Shaping a nanobody against an HNH domain protein

Our target is an HNH domain-containing protein from Acidobacteriota, possibly just one domain of it: MPYKDAETQKAYLRAYDREYYKKNRERLLEKQKEKNKRYLEKVGAWLNELKKGLSCSRCSESHPATLQFHHRDPNEKEFSVSMFRRGKYSKERILAEIAKCEVICANCHAKEHWGYLYE

Our starting binder is a nanobody of 118 residues: QVQLQESGGGLVQPGGSLRLSCIASGRTFSIVFMGWFRQVPGKERTFVSGIIEKNGITYYVNSVKGRFTISRDRAKNTVYLQMNSLKPEDTAVYYCAALTSLPGSAYWGQGTQVTVSS

Here is the predicted structure of the unmutated complex.
């Protein structure tokens, strides 16, 4: 032992315990981060497959990369569409939120936004 | 456009059963998802159950799992909701919803009343 009196040894053991629990906490957080990443990847893939069956409600555009969900009525929004891929919501909750939305491609949305701002 | 018509609602005692039907009709359309929502007066419409057309996978809110079963007849663009072991808290107007591929939009029926009361 590097320490010969009881109070010095007790302080050393308390410092050792704090460092041990800090490292354990960091490892557990990293494992949870990886679990969250896997879940979000699974939901993202599921959402991508759903989008492949959709087209714009205002034009003929159908490529999933361009399609966006937009709430018809902001007062019905429970959570934002940006959280579909990031919020760890269940597929059931995402489907319920999609039912409140219109599907609009990026071009049609940009044209609508221009009209709002400058017309 | 797509029209949805629900049927099969009614008054039933606790522990009873009802079977709801929803038929989708209209000019050329493809269904991506069909499902059931319910609404109690003064509250927002909430998800009950749904089915994805492409793969047939079903979804349920936790409060109805094991009691309600969604099914479909793909040839008729029809979904069914078998509601067993009904409870007073299942009392609501039940709405059918369909997400179509072209146009990419959701359509709703007019609703059917389900009342569970002794």
């Amino acid at each position: 032992m590097p320490y010969k009196d009881a109070e010095t040894q007790k302080a050393y053991l308390r410092a050792y315990d704090r460092e041990y629990y800090k490292k354990n906490r960091e490892r557990l957080l990293e494992k949870q981060k990886e679990k969250n990443k896997r879940y979000l990847e699974k939901v993202g893939a599921w959402l991508n497959e759903l989008k492949k069956g959709l087209s714009c409600s205002r034009c003929s555009e159908s490529h999933p990369a361009t399609l966006q969900f937009h709430h018809r009525d902001p007062n019905e929004k429970e959570f934002s569409v940006s959280m579909f891929r990031r919020g760890k919501y269940s597929k059931e909750r995402i489907l319920a939120e999609i039912a409140k939305c219109e599907v609009i491609c990026a071009n049609c949305h940009a044209k609508e936004h221009w009209g709002y701002l400058y017309e | 456009q797509v029209q949805l018509q629900e049927s099969g609602g009614g008054l039933v005692q606790p522990g009873g059963s009802l079977r709801l039907s929803c038929i989708a009709s209209g000019r050329t359309f493809s269904i991506v998802f069909m499902g059931w929502f319910r609404q109690v007066p003064g509250k927002e419409r909430t998800f009950v159950s749904g089915i994805i057309e492409k793969n047939g996978i079903t979804y349920y809110v936790n409060s109805v799992k094991g009691r309600f079963t969604i099914s479909r007849d793909r040839a008729k663009n029809t979904v069914y909701l078998q509601m067993n072991s009904l409870k007073p808290e299942d009392t609501a107007v039940y709405y059918c919803a369909a997400l179509t591929s072209l146009p990419g939009s959701a359509y709703w029926g007019q609703g059917t009343q389900v009342t569970v009361s002794s």

The site is a helical surface carrying target W46, E49, L50 and G53 and the stretch from K91 to A99. Beside it lie a loop, L54 to S57, a short strand, C101 to V103, and R72. The nanobody covers the helices with framework and CDR residues, while CDR3 runs along the loop and strand.

Numbering is sequential along each chain, with no antibody scheme, and every edit is to the binder. All the structures and outcomes here are computed, by comparing predicted interfaces, and none is measured. We judge each variant against the running best, initially the starting design.

We begin with F33->Y, Y59->R and S101->R, which appear to compromise predicted binding severely. Originally, binder F33 rests on target L95, Y59 hydrogen-bonds to target W46 and lies against K91, E92 and L95, and S101 bonds to target S55. The variant has no reliable pose, so we cannot inspect its contacts or single out an edit.

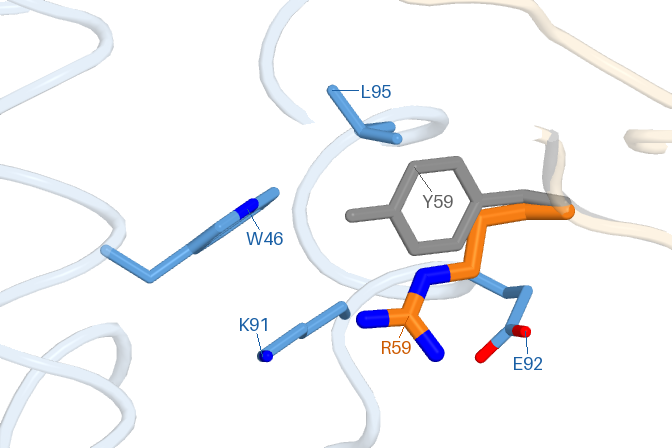
Y59->R is overlaid on the earlier pose near target W46, K91, E92 and L95, with the old side chain gray, the new one orange and target residues blue. Throughout, dashed lines are the polar contacts of just the one model drawn; the text counts only contacts that most of the models share.

When T100->S, S105->D and A106->G are introduced, predicted binding declines steeply, and the model cannot settle on a placement. Binder T100 only grazes target L54, but S105 and A106 both hydrogen-bond to target R72, and A106 touches A99. Glycine gives up that methyl group and may loosen the loop.

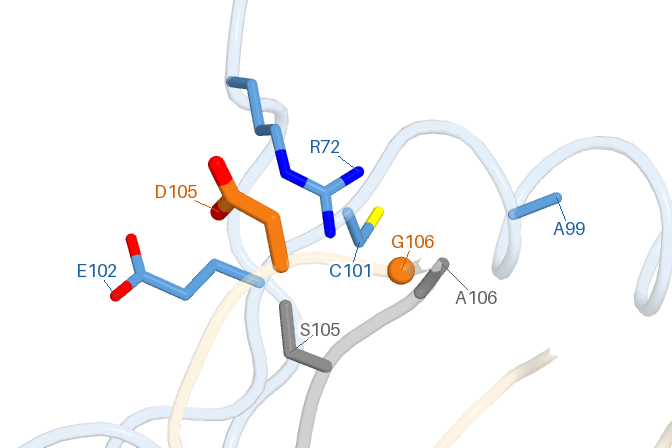
A106->G and S105->D are overlaid on the earlier pose near target R72, A99, C101 and E102.

Binding-wise, the variant with F33->Y and L102->S is predicted to be improved. Tyrosine keeps the packing on target L95 and adds a hydrogen bond to its backbone. Serine hydrogen-bonds to target S55, which leucine only brushed. Each new hydroxyl finds a partner, so either could contribute. We carry both into the new running best.

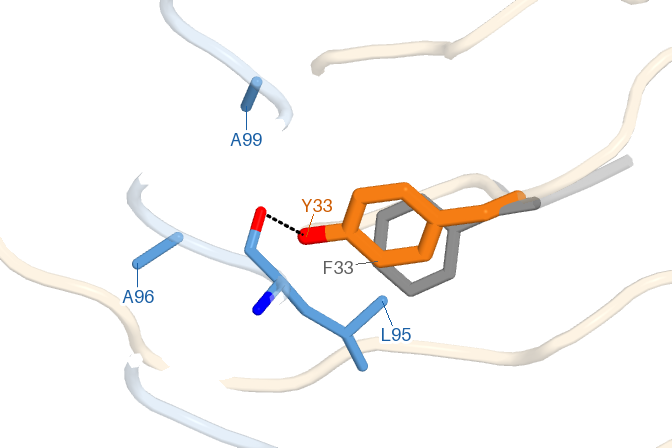
F33->Y is shown beside target L95, A96 and A99.

Next, Y33->W, S102->Y and G104->D appear to weaken modelled binding greatly, leaving no dependable pose. The first two replace the side chains bonded to target L95 and S55. Binder G104 makes backbone hydrogen bonds with target S55 and V103, a close approach that may leave little room for aspartate.

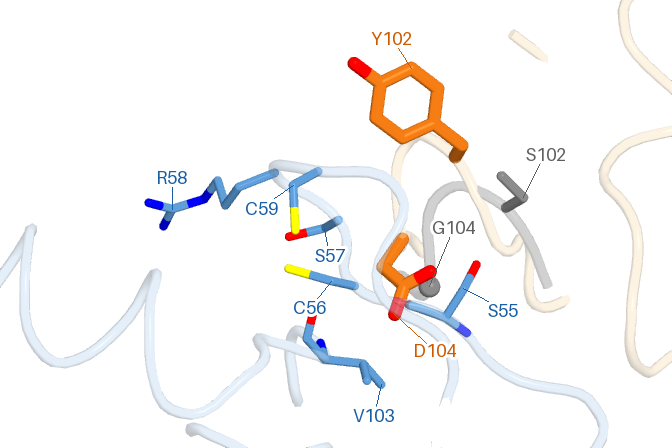
G104->D and S102->Y are shown near target S55, C56, S57 and V103.

With L99->F and A106->E in the running best, predicted binding falls sharply, and the docking becomes uncertain. Binder L99 sits against target L54 and I98, and A106 against target A99. Both replacements are bigger, so crowding is plausible, even though glutamate might seem a good partner for nearby target R72.

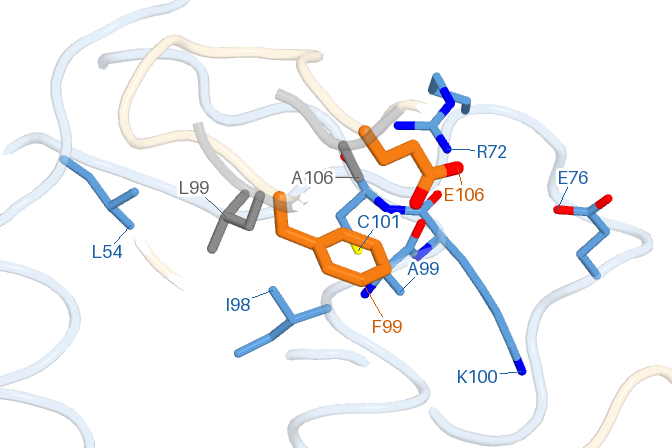
A106->E and L99->F are overlaid on the earlier pose near target L54, R72, I98 and A99.

For binding, the S102->K and P103->L variant is predicted to be badly impaired. We give up the serine bonded to target S55 and the proline resting on target S57. Longer side chains may fit poorly against this loop, but without a trustworthy pose that is conjecture.

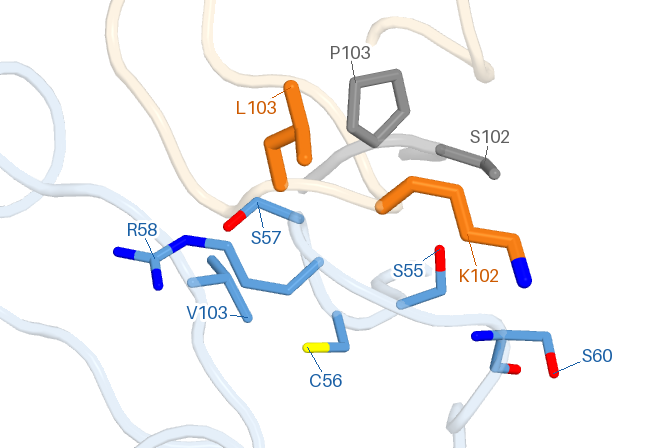
P103->L and S102->K are overlaid on the earlier pose near target S55, C56 and S57.

The pair Y33->N and G104->A appears to cost a great deal of predicted binding, and no clear pose emerges. Asparagine lacks the ring that covers target L95. Alanine adds a methyl where the binder backbone meets target S55 and V103. Either could be responsible.

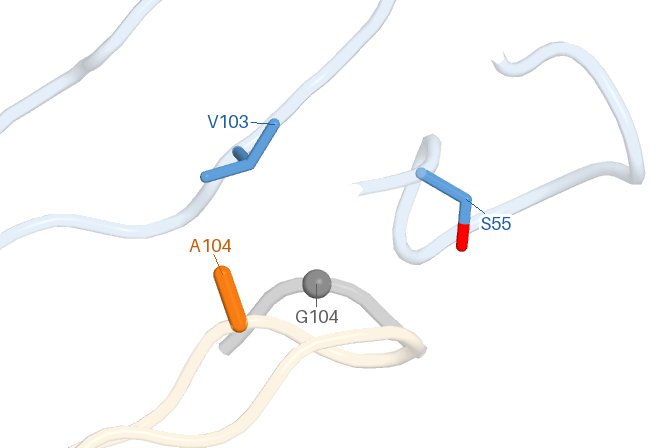
G104->A is shown beside target S55 and V103.

When we introduce S101->I, G104->W and S105->W, modelled binding drops heavily, with no convincing complex. In the running best, binder S101 bonds to target G53 and S55, G104 pairs with S55 and V103, and S105 now only skims R72, C101 and E102. This much bulk could keep the backbones apart.

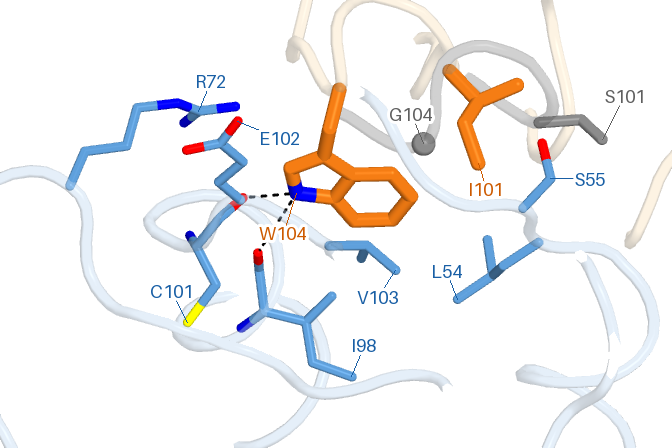
G104->W and S101->I are shown near target L54, S55 and V103.

In predicted binding, the N55->D and S105->R variant is improved. Arginine reaches the backbone of target S57 and hydrogen-bonds to it, while binder position 55 makes no lasting contact before or after. Elsewhere, binder I52 gains packing on target W46 and binder K54 regains a salt bridge to E49 present at the start, though binder L99 leaves I98. The credit cannot be divided, and both edits join the running best.

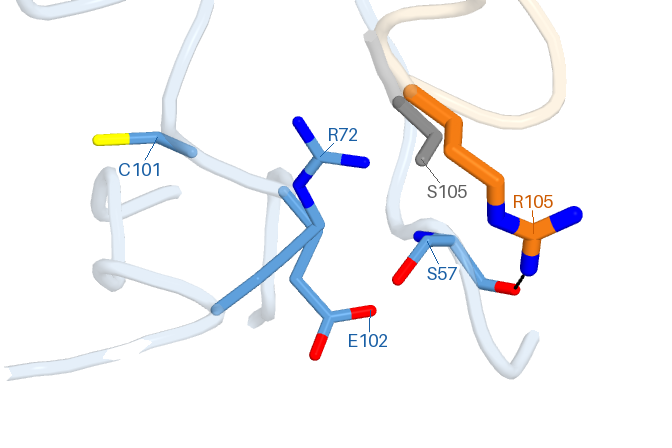
S105->R is shown with target S57, R72, C101 and E102.

Now I57->D and P103->S appear to reduce predicted binding. Binder position 57 stays clear of the target, and serine barely reaches target S57, where proline packed. Binder V32 gains contact with target G53, but S102 and G104 lose hydrogen bonds to target S55, and R105 loses its bond to S57. Those losses might matter, or the aspartate might act indirectly.

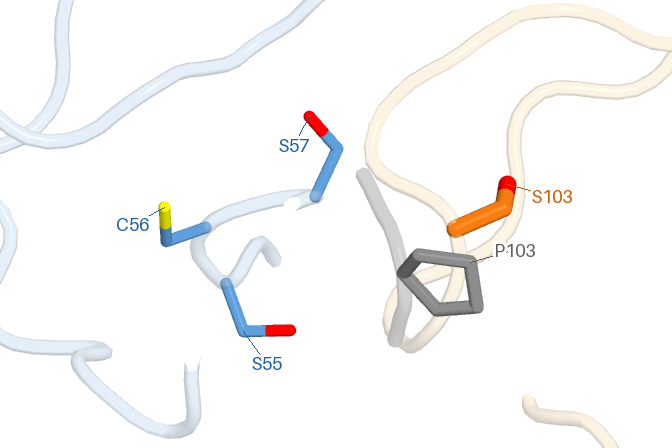
P103->S is shown beside target S55, C56 and S57.

Once K54->A, P103->E and R105->F go in, predicted binding declines greatly, and no pose is credible. Alanine cannot keep the salt bridge to target E49, and the other edits replace both residues touching target S57. The net charge also shifts negative, near target glutamates.

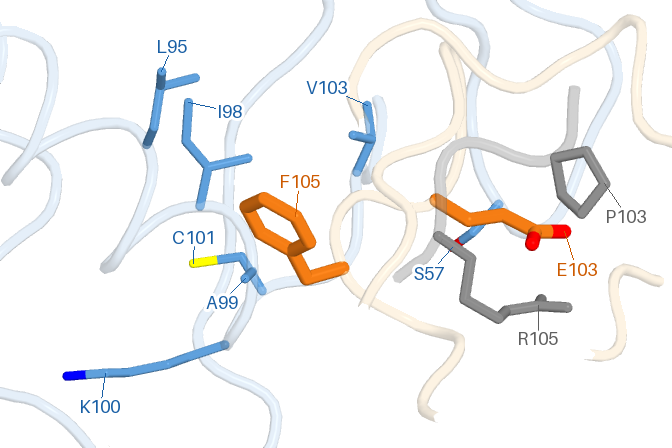
R105->F and P103->E are overlaid on the earlier pose near target S57, C101 and V103.

As for binding, the M34->S, T100->I and P103->S variant is computed to be improved, and it becomes the running best. Binder position 34 has no steady contact either way, isoleucine grazes target L54 as threonine did, and S103 only brushes target S57. Binder V32 gains packing on target G53 and R105 on E102, while S101, S102 and G104 each lose a bond to target S55. The contacts do not explain the gain. Notice that P103->S has now accompanied both a decline and an improvement, so its companions evidently matter.

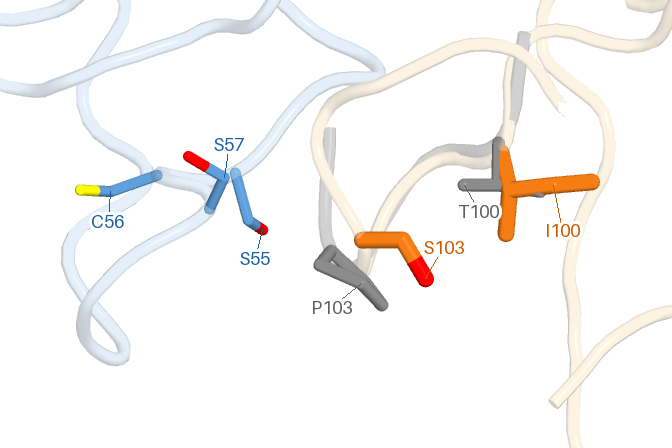
P103->S and T100->I are shown near target S55, C56 and S57.

Together, Y59->R and S101->Y appear to damage predicted binding severely, leaving the placement unresolved. Arginine replaces the ring spanning target W46, K91, E92 and L95, and could put a positive charge beside K91. Tyrosine may be too large where binder S101 bonds to the backbones of target G53 and S55.

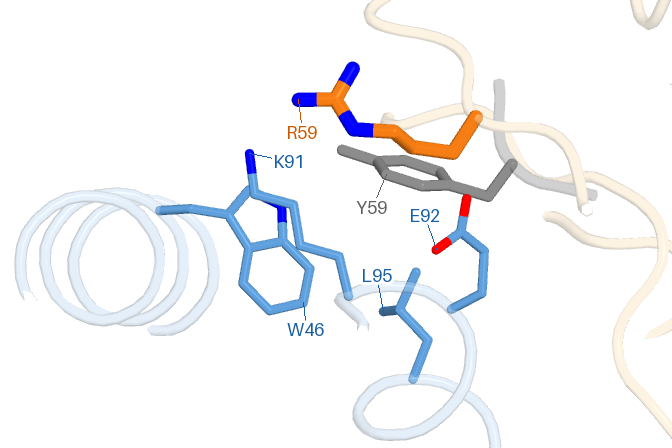
Y59->R is shown among target W46, K91, E92 and L95.

When Y33->R, S103->Y and A106->V enter the running best, expected binding plunges, without a firm pose. A charged group replaces the ring on hydrophobic target L95, a bulky ring replaces the serine by target S57, and a branched side chain replaces the methyl on target A99. Any of them could disturb the fit.

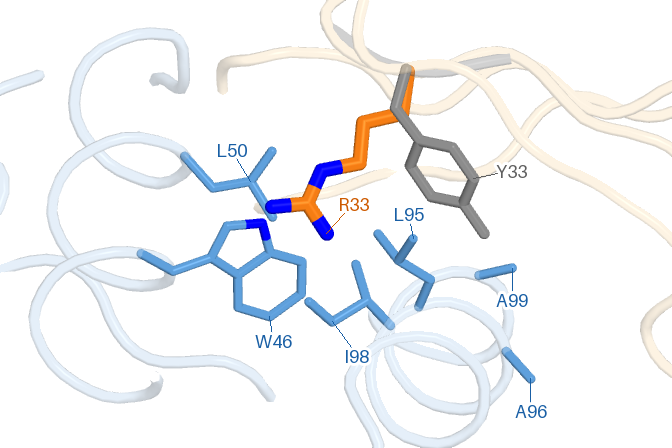
Y33->R is overlaid on the earlier pose near target L50, L95, I98 and A99.

On the binding side, the Y33->M and S102->N variant is predicted to be impaired. Methionine still packs on target L95 but loses the hydrogen bond to its backbone. Asparagine, like serine, only skims target S55 and C56. That suggests tyrosine's hydroxyl is useful, although the edits are not separated.

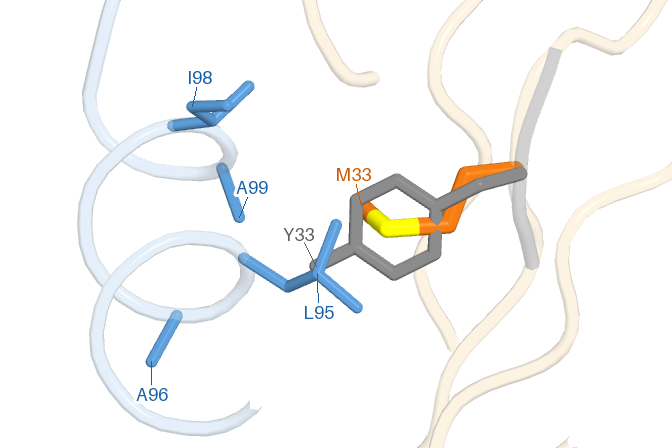
Y33->M is shown beside target L95, A96, I98 and A99.

The combination I52->S, S101->Q and G104->F appears to undermine modelled binding badly, and yields no reliable complex. Serine removes hydrophobic bulk from target W46 and L50. The other edits add bulk where CDR3 hydrogen-bonds to the backbone of target G53, S55 and V103.

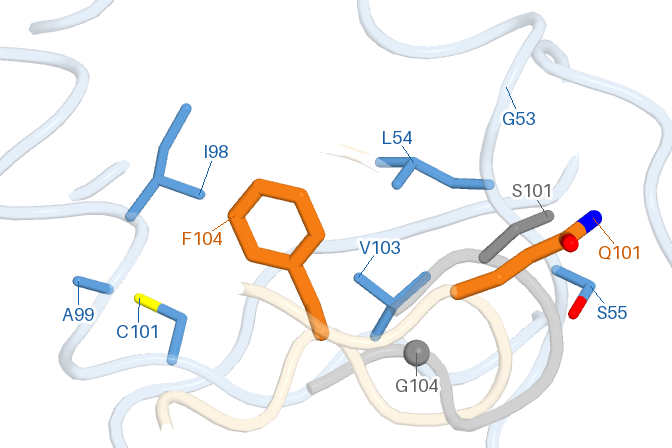
G104->F and S101->Q are shown near target G53, L54, S55 and V103.

On adding S101->T and S102->D, we see predicted binding decline steeply, though there is a pose to read. Threonine keeps the backbone pairing with target S55 but merely packs on G53, where serine made a hydrogen bond. Aspartate brushes target S55 and C56 as before. The lost bond or an unpartnered charge may contribute, but such small contact changes hardly explain so large a drop.

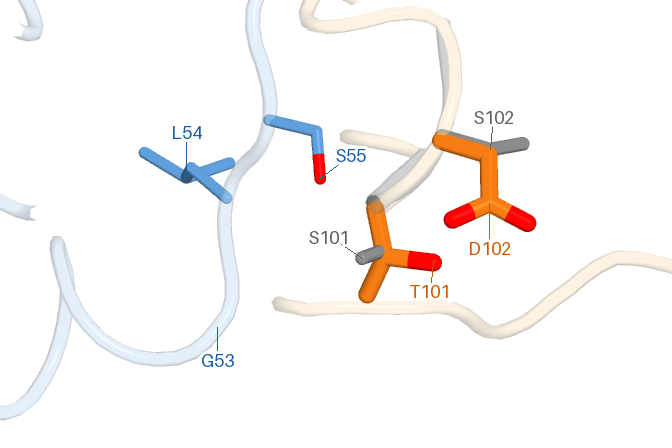
S101->T and S102->D are shown near target G53, L54 and S55.

Binding-wise, the Y59->F and S101->Y variant is predicted to be greatly impaired, with no secure pose. Phenylalanine keeps the ring but lacks the hydroxyl for bonding to target W46, and tyrosine again displaces the small serine by target G53 and S55. Both variants containing S101->Y fare badly, so we cannot pin this on the missing hydroxyl.

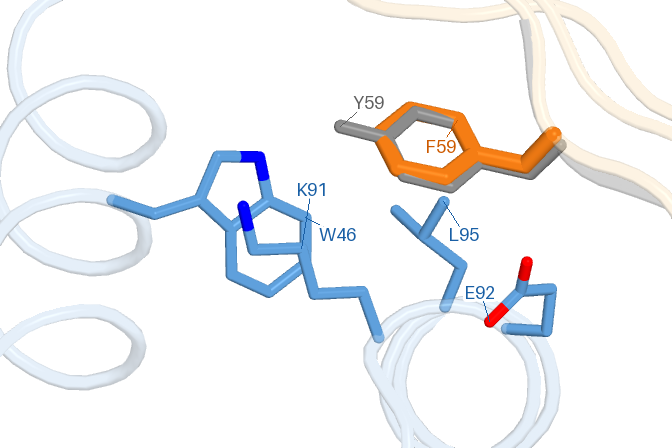
Y59->F is shown among target W46, K91, E92 and L95.

The best design overall therefore carries F33->Y, M34->S, N55->D, T100->I, L102->S, P103->S and S105->R. Its modelled interface is confident, and its predicted binding is far better than at the start: QVQLQESGGGLVQPGGSLRLSCIASGRTFSIVYSGWFRQVPGKERTFVSGIIEKDGITYYVNSVKGRFTISRDRAKNTVYLQMNSLKPEDTAVYYCAALISSSGRAYWGQGTQVTVSS

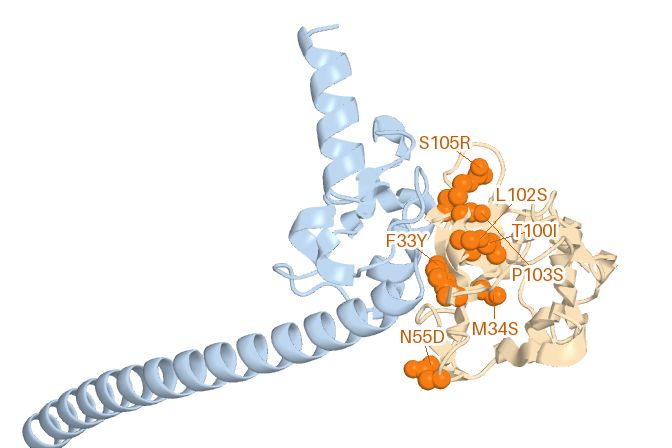
The whole final complex is shown, with the target pale blue, the binder pale orange and the side chains that differ from the start as orange spheres.

So what does this target want? On its helices, the predictions favor hydrophobic cover with well-placed polar groups. Binder Y33 packs on target L95 and bonds to its backbone, and Y59 lies across W46, K91, E92 and L95, bonding to W46. Binder V32, I52 and L99 cover the patch formed by target W46, L50 and L54, while binder K54 pairs with E49. Framework F37, F47 and W108, never edited, lie over target E92, A96 and A99.

In CDR3, the predictions favor small residues where the chains come close: binder S101 against target G53 and S55, G104 against target V103, and A106 on target A99. Serine is the favored residue among those tried at binder 102. Arginine is accommodated at 105, packing on target E102, though it sits near the like charge of R72.

The predictions argue against enlarging binder 101, 104 or 106, and against giving up tyrosine at 33 or 59. Every variant combines edits, however, so these preferences are inferences, and whether any of these designs really binds remains unknown.